User: What surface does this minibinder cover? Its target is the co-chaperone protein HscB homolog from Lautropia, or possibly one domain of it.

Target sequence: MTARSAFDRSLFELLGLPERFALDPADLEARHHRFQAVVHPDRHVGGSDHDRRLALQLAAQGNEAFRVLSDPCQRAAYLCERHGASVDAERNTAMPSAFLVEQMAWREDIDEVRDMGDLEAAHRLQARLEAERNRVIDSIATLIDEQGDYPAAAMQVRQLMFFERLRTNLADVVRQMGQG

Starting binder, 76 residues: GPLDLFNRFYPLLTNESYSVDKQFFALRFFAIELSENFPDKFDLDELKEEIAKYPNTPEGYDEALEYVRELVEEND

A model of the two together, with the target as the first chain:
């Protein structure tokens, strides 16, 4: 628990959202749009320099809230940090060996499809990866919203971060296969 | 720190059932994680280049692993 969490209005509070992991992306986008319409510098043209600087600061805060809350991985990490469960690896060295073996197996599978140049296998691997990513996201939702188990959620967020990196890597592999 | 991450990977990096190819794959996997977690201290391209200089033999792997261990200790 850090002193920062005790005084900060949460990104959820800034946008008028309940503090939950599960959220409707369309609702988030609508709330972000309404927030920016209220704080937009054009509504403060002709005001004091203080008013203009405040409007710019609030607009930046709204954009940050939207950026963080739009991404399930960043949203979960934010919630875990607010509840004292750092996702940062330095404080949590308890990652199971099985997790590291799993990570290596995914990288081996990606290398195999690249080396074979098998585009259909690469697309199947993308589908497998998305399914696993979605299962981890669902697990995080349960851990945070139903159980309040932020230490366990933080472990799942590390796995989600890994899947996000793999997703980027595999997308690059597919793109390099020259698929016009 | 970097040493804590290395110690976490140590069972993977010293797994005696792995072929030399798989040992080097595990070491490159560690290099990726090391550079991701400590980007101010480690550059992935430099790590890959240095690891690639070691021969693909059990003795080469042992030397590569020692190089990485020493590098991690120096930057911990």
């Amino acid at each position: 628990m850090t002193a920062r969490s005790a005084f900060d209005r949460s990104l959820f509070e800034l946008l008028g959202l309940p503090e939950r992991f599960a959220l409707d992306p369309a609702d988030l986008e609508a709330r972000h749009h309404r927030f920016q319409a209220v704080v937009h510098p054009d509504r403060h043209v002709g005001g004091s320099d203080h008013d203009r600087r405040l409007a710019l600061q609030l607009a930046a805060q709204g954009n940050e809230a939207f950026r963080v809350l739009s991404d399930p991985c960043q949203r979960a990490a934010y919630l875990c940090e607010r509840h004292g469960a750092s996702v940062d690896a330095e404080r949590n060295t308890a990652m199971p060996s099985a997790f590291l073996v799993e990570q290596m197996a995914w990288r081996e599978d990606i290398d195999e499809v690249r080396d074979m140049g098998d585009l259909e296998a690469a697309h199947r691997l993308q589908a497998r990866l998305e399914a696993e990513r979605n299962r981890v996201i669902d697990s995080i939702a349960t851990l945070i919203d139903e159980q309040g188990d932020y230490p366990a959620a933080a472990m799942q967020v590390r796995q989600l971060m890994f899947f996000e990196r793999l997703r980027t890597n595999l997308a690059d592999v597919v793109r390099q296969m020259g698929q016009g | 720190g970097p040493l804590d991450l290395f110690n976490r990977f140590y069972p993977l990096l010293t797994n005696e059932s792995y072929s030399v190819d798989k040992q080097f794959f595990a070491l490159r996997f560690f290099a990726i994680e090391l550079s991701e977690n400590f980007p101010d201290k480690f550059d992935l391209d430099e790590l890959k280049e240095e690891i690639a200089k070691y021969p693909n033999t059990p003795e080469g792997y042992d030397e590569a692993l020692e190089y990485v261990r020493e590098l991690v200790e120096e930057n911990d």

Model: It covers a mostly helical surface, where the target's hydrophobic L100, V101 and M104 lie beside polar Q103 and charged R107, E108, D111 and R165. The binder meets it mainly with its first and second helices. All structures and binding outcomes here are computed, and none is measured.

User: The starting design is our incumbent, the best so far. How does a round with E33->D compare?

Model: The binder's E33, on helix 2, forms salt bridges with the target's R107 and R165. Shortening it is a large predicted loss, and the model cannot place the variant reliably. Aspartate keeps the charge but is one methylene shorter, so it probably lacks the reach.

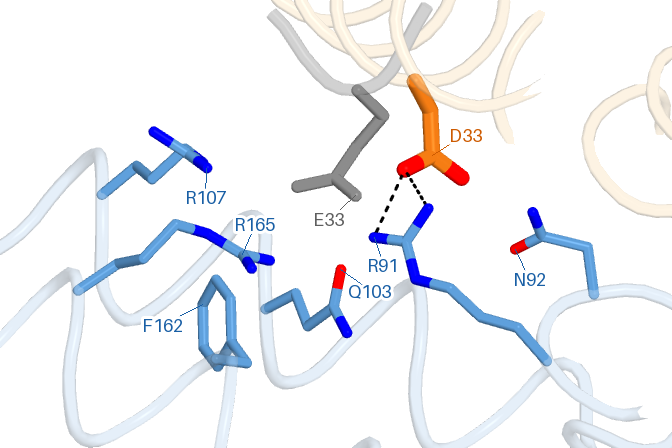
E33->D near target residues including R107 and R165, with the old side chain gray, the new one orange and the target's residues blue. The close-ups each come from a single predicted structure, whose polar contacts are dashed; the text goes by what most predictions agree on, which may be fewer bonds.

User: What about D4->H together with K22->W?

Model: D4, on binder helix 1, has no consistent partner, while K22, on helix 2, rests against the target's M104. The pair is far inferior by the score, and no dependable binding arrangement emerges. Tryptophan might crowd M104, but neither mutation can be blamed separately.

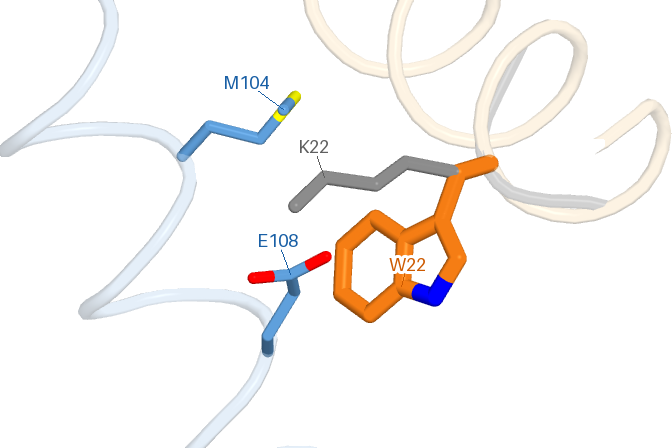
K22->W beside target M104 and E108, with the variant laid onto the earlier design's pose.

User: And F9->H with E36->R?

Model: The binder's F9, on helix 1, lies against target L100, and its E36, on helix 2, grazes target R165. These mutations are predicted to be very harmful, leaving the binder's placement uncertain. Histidine may cover leucine poorly, and arginine may repel R165. Either or both could be responsible.

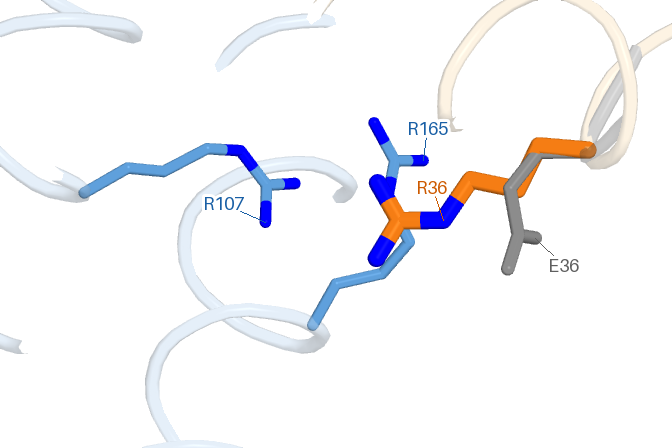
E36->R near target R107 and R165, with the variant superimposed on the earlier design's pose.

User: What does E36->K do alone?

Model: It replaces that same glutamate at the fringe of the target's R165. The modelled interface deteriorates sharply, so the starting design remains the incumbent. There is no trustworthy complex to inspect, but a positive charge near the target's arginines is a plausible problem in both variants at this position. Even a glancing contact may be sensitive to charge.

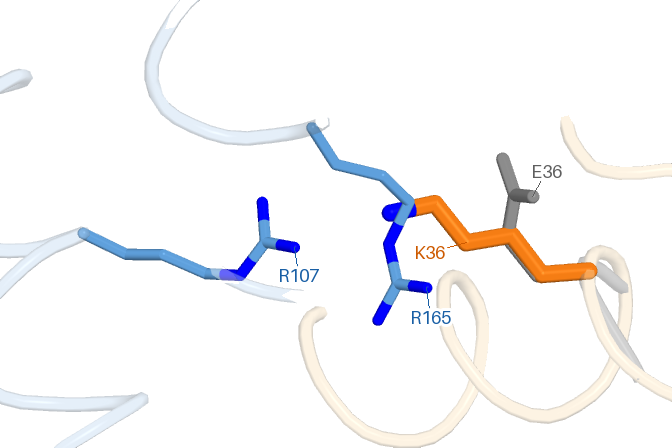
E36->K near target R107 and R165, with the variant overlaid on the earlier design's pose.

User: How does a round with D4->S and F25->Y go?

Model: The binder's D4 has no steady contact, whereas its F25, on helix 2, lies across the target's M104, R107, E108 and D111. The result is a predicted gain, and both mutations enter the incumbent.

Y25 keeps the ring's contacts and adds hydrogen bonds to D111 and to the backbone of R107 and E108. S4 finds no regular partner. Tyrosine's hydroxyl seems suited to this polar border of the hydrophobic patch, although this round does not separate the mutations.

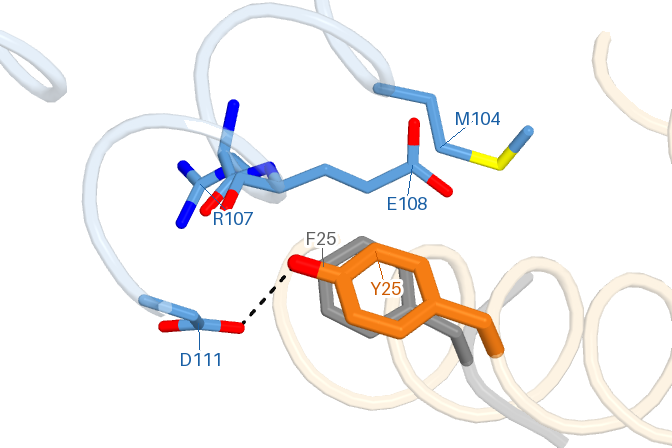
F25->Y among target M104, R107, E108 and D111.

User: What happens with I32->D?

Model: I32, on binder helix 2, only brushes the target's R107 in the incumbent. The variant is superior by the score, so D32 is carried forward. The aspartate sits against R107 and forms a salt bridge with it, which likely makes better use of a charged neighbor than a hydrocarbon side chain does.

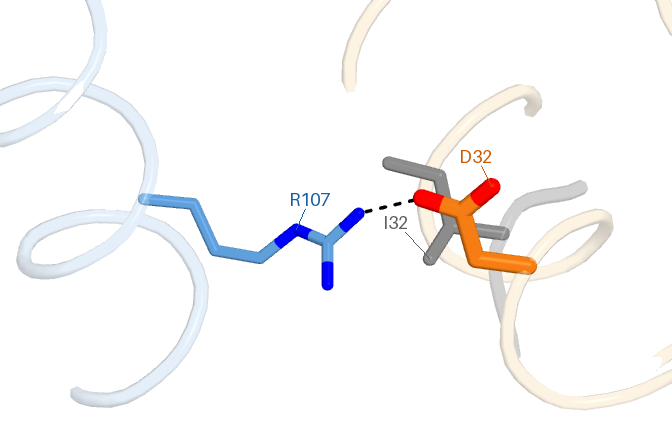
I32->D beside target R107.

User: And R8->S?

Model: The binder's R8, on helix 1, hydrogen-bonds to the backbone of target T93 and leans on M95, both in a loop. With serine the modelled interface improves, and this becomes the incumbent.

S8 hydrogen-bonds to the backbone of M95. Nearby, binder S4 and the backbone of binder L5 gain hydrogen bonds to T93, and L5 also settles against it. The smaller side chain may let the start of the helix fit more closely to the loop.

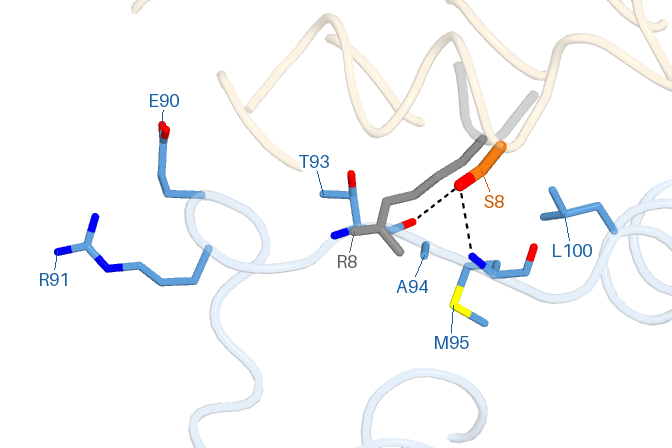
R8->S with target residues including T93, A94 and M95.

User: What comes of L12->F?

Model: L12, on binder helix 1, nestles among the target's L100, V101 and M104. Phenylalanine is predicted to be harmful, so leucine stays.

The ring touches the same residues, while binder F9 gains contact with target F162 and binder E33 regains a salt bridge with target R107. However, the binder's S4 and L5 lose their hold on T93. The extra bulk may shift the helix away from the target loop.

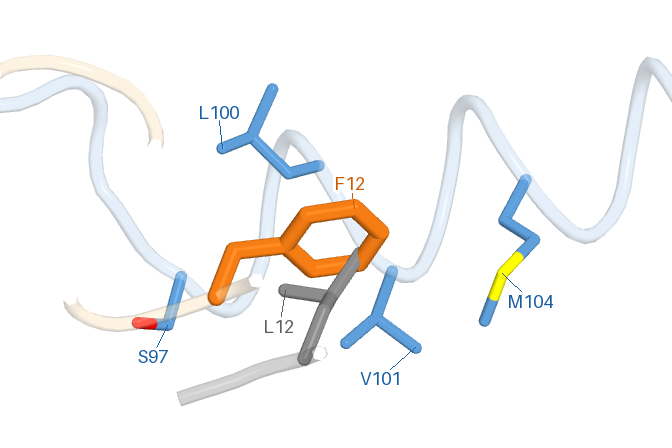
L12->F with target S97, L100, V101 and M104.

User: How about F29->H?

Model: F29, on binder helix 2, contacts the target's L100, Q103, M104, R107 and F162. This mutation brings a large predicted loss and is dropped.

H29 hydrogen-bonds to Q103 and R107 and still meets M104, but no longer touches L100 or F162. Elsewhere, binder E33 bridges to R107 again and binder P11 leaves target S97. The new polar bonds apparently cannot replace phenylalanine's hydrophobic coverage.

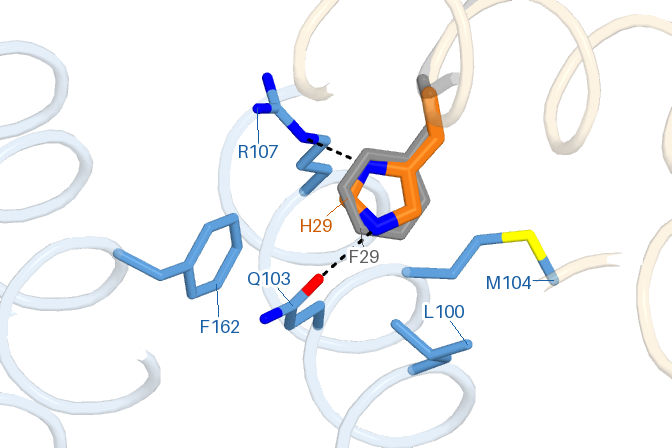
F29->H among target L100, Q103, M104, R107 and F162.

User: What if L5->T accompanies L12->F?

Model: On binder helix 1, L5 touches target T93 and bonds to it through its own backbone, while L12 meets L100, V101 and M104. The combination is inferior by the score, and the incumbent stands.

T5 has no stable contact. F12 keeps leucine's partners and binder F9 again reaches F162, but the binder's S4, S8 and P11 lose their links to T93, M95 and S97, respectively. Both F12 variants thus loosen contact with the loop, which suggests a problem of bulk, though threonine's share is unclear.

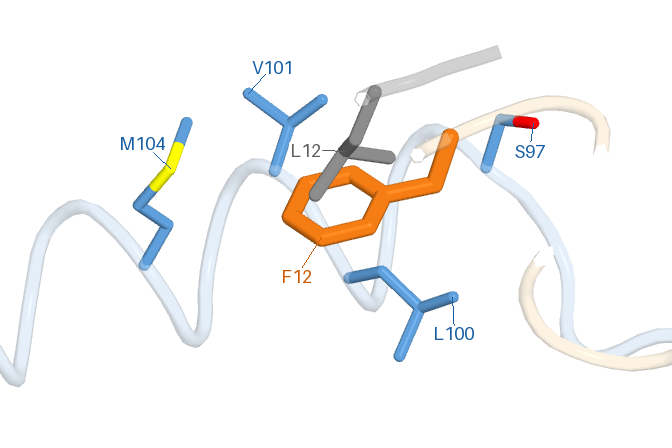
L12->F, from the paired mutations, near target S97, L100, V101 and M104.

User: What about G1->R with D32->Q?

Model: G1, at the binder's tip, makes a backbone-to-backbone hydrogen bond with target E90, and binder D32 holds the salt bridge to R107. The modelled interface deteriorates, and neither mutation is kept.

R1 preserves the E90 bond and adds one from its backbone to T93. Q32 offers R107 only a hydrogen bond. Losing the charge pair is a reasonable explanation, but an effect of R1 cannot be excluded.

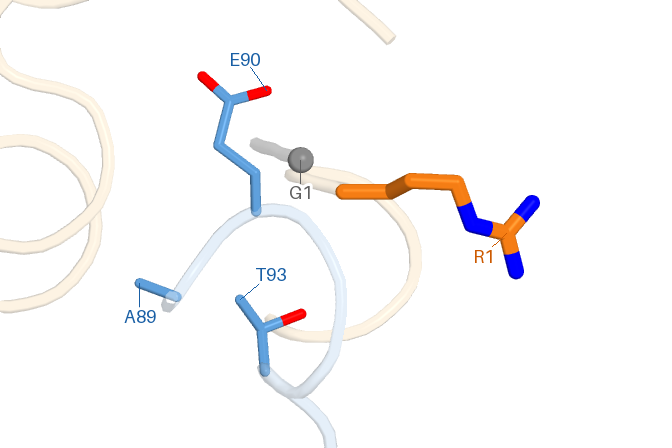
G1->R near target A89, E90 and T93.

User: And G1->Q by itself?

Model: This replaces the same glycine, whose backbone bonds to target E90. It is predicted to be harmless but no improvement, so the incumbent is retained. Q1 merely skims target N92, and both the E90 bond and binder S4's bond to T93 disappear. Those bonds seem dispensable.

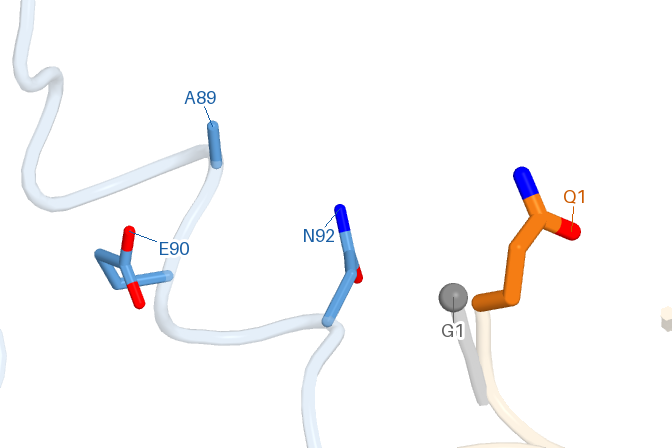
G1->Q near target A89, E90 and N92.

User: How do F29->W and D32->E fare together?

Model: The binder's F29 spans target L100, Q103, M104, R107 and F162, while its D32 rests on R107 and pairs with its charge. This round is a predicted loss, and both are set aside.

W29 keeps the same partners and E32 keeps the salt bridge. However, binder Y25 loses its hydrogen bonds to the backbone of R107 and E108, along with its packing against E108. One or both larger side chains may nudge the tyrosine out of position.

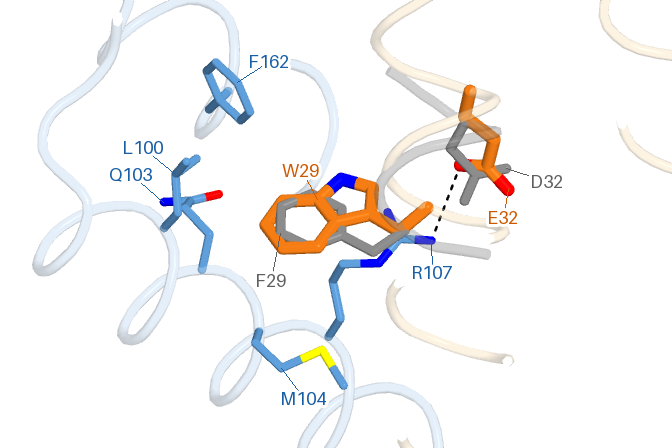
F29->W and D32->E with target L100, Q103, M104, R107 and F162.

User: What does F38->K do?

Model: F38, in the binder loop after helix 2, lies against the target's A89 and E90. The variant is about level by the score, so the incumbent is unchanged. K38 has no lasting contact, binder N37 leaves A89, and binder L5 leaves T93. The contacts do not explain why these losses cost so little.

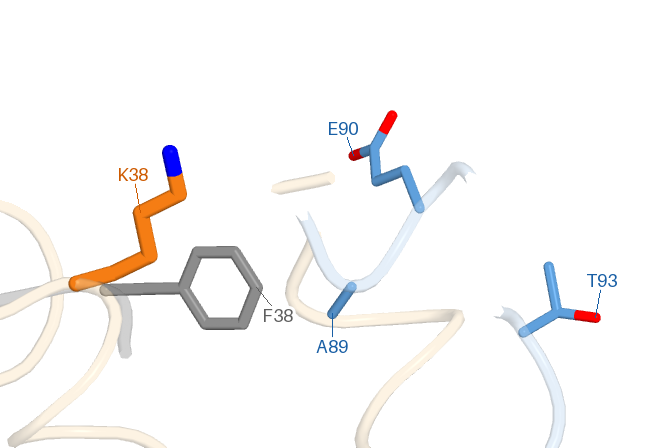
F38->K near target A89, E90 and T93.

User: And S4->D, restoring the starting residue?

Model: The binder's S4 now hydrogen-bonds to target T93. The reversal is predicted to be neutral, and serine stays. D4 only grazes target R91, T93 and A94, while binder D32 loses its packing against R107 but keeps the salt bridge. This indifference suggests that F25->Y supplies the earlier joint gain, although the surrounding design now differs.

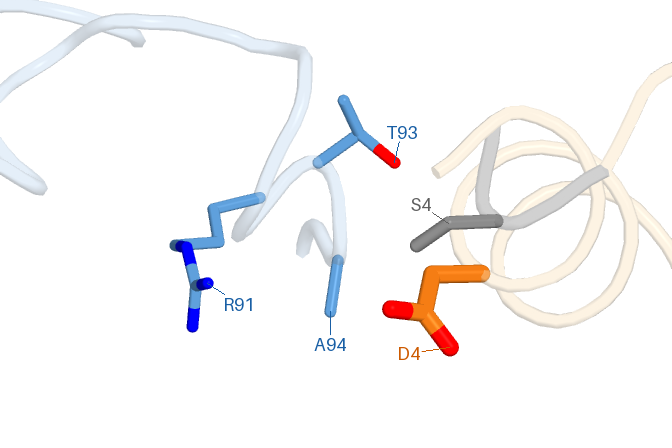
S4->D near target R91, T93 and A94.

User: What about P11->L?

Model: P11, on binder helix 1, touches the target's S97. There is no appreciable predicted change, and proline is retained. Leucine touches S97 too, so either side chain seems adequate for this contact.

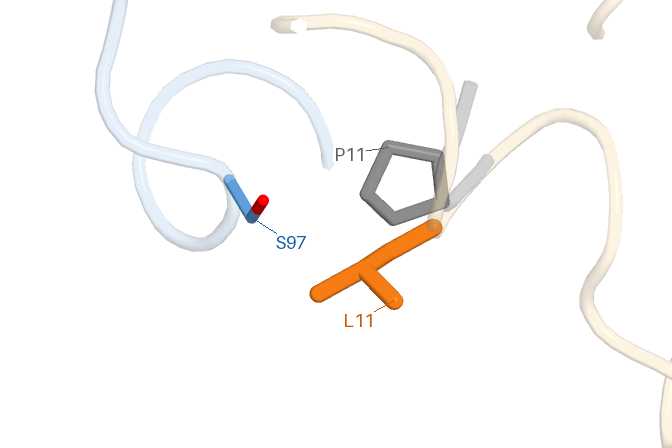
P11->L beside target S97.

User: Which design is best overall?

Model: The incumbent carrying D4->S, R8->S, F25->Y and I32->D is far superior to the start by the score, and its interface is predicted with confidence.

Its sequence is: GPLSLFNSFYPLLTNESYSVDKQFYALRFFADELSENFPDKFDLDELKEEIAKYPNTPEGYDEALEYVRELVEEND

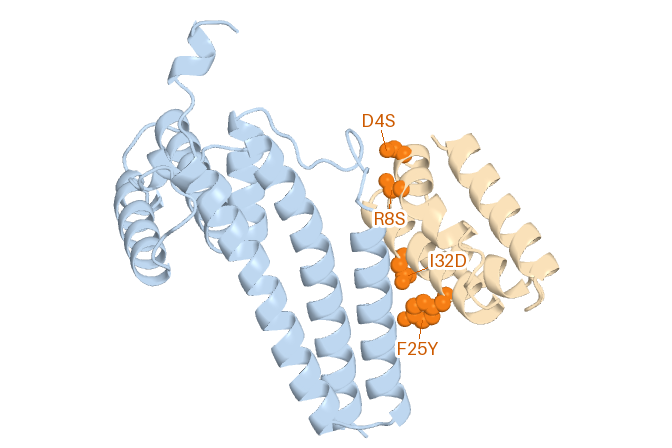
The whole final complex, with the target pale blue, the binder pale orange and side chains that differ from the start as orange spheres.

User: So what does this target want from a binder?

Model: The predictions favor a hydrophobic center of well-matched size. The binder's F9, L12 and F29 together cover the target's L100, V101, M104 and F162, with binder Y18, K22 and A26 also around M104. Leucine is preferred to phenylalanine at 12, and phenylalanine fares best of the rings tried at 29. At 25, tyrosine appears to combine packing with hydrogen bonding at the polar border.

Beside that center, they favor complementary charge: binder D32 facing target R107, binder E33 and E36 near R165, and binder K22 paired with E108. A small serine at binder position 8 suits the target loop, while positions 1, 4, 11 and 38 tolerate the single mutations tried.

The predictions argue against shortening the acid at 33, placing a positive charge at 36, adding bulk at 12 or using a polar ring at 29. Histidine at 9, tryptophan at 22 or 29, and glutamine or glutamate at 32 also warrant caution, though their predicted losses come only from paired mutations.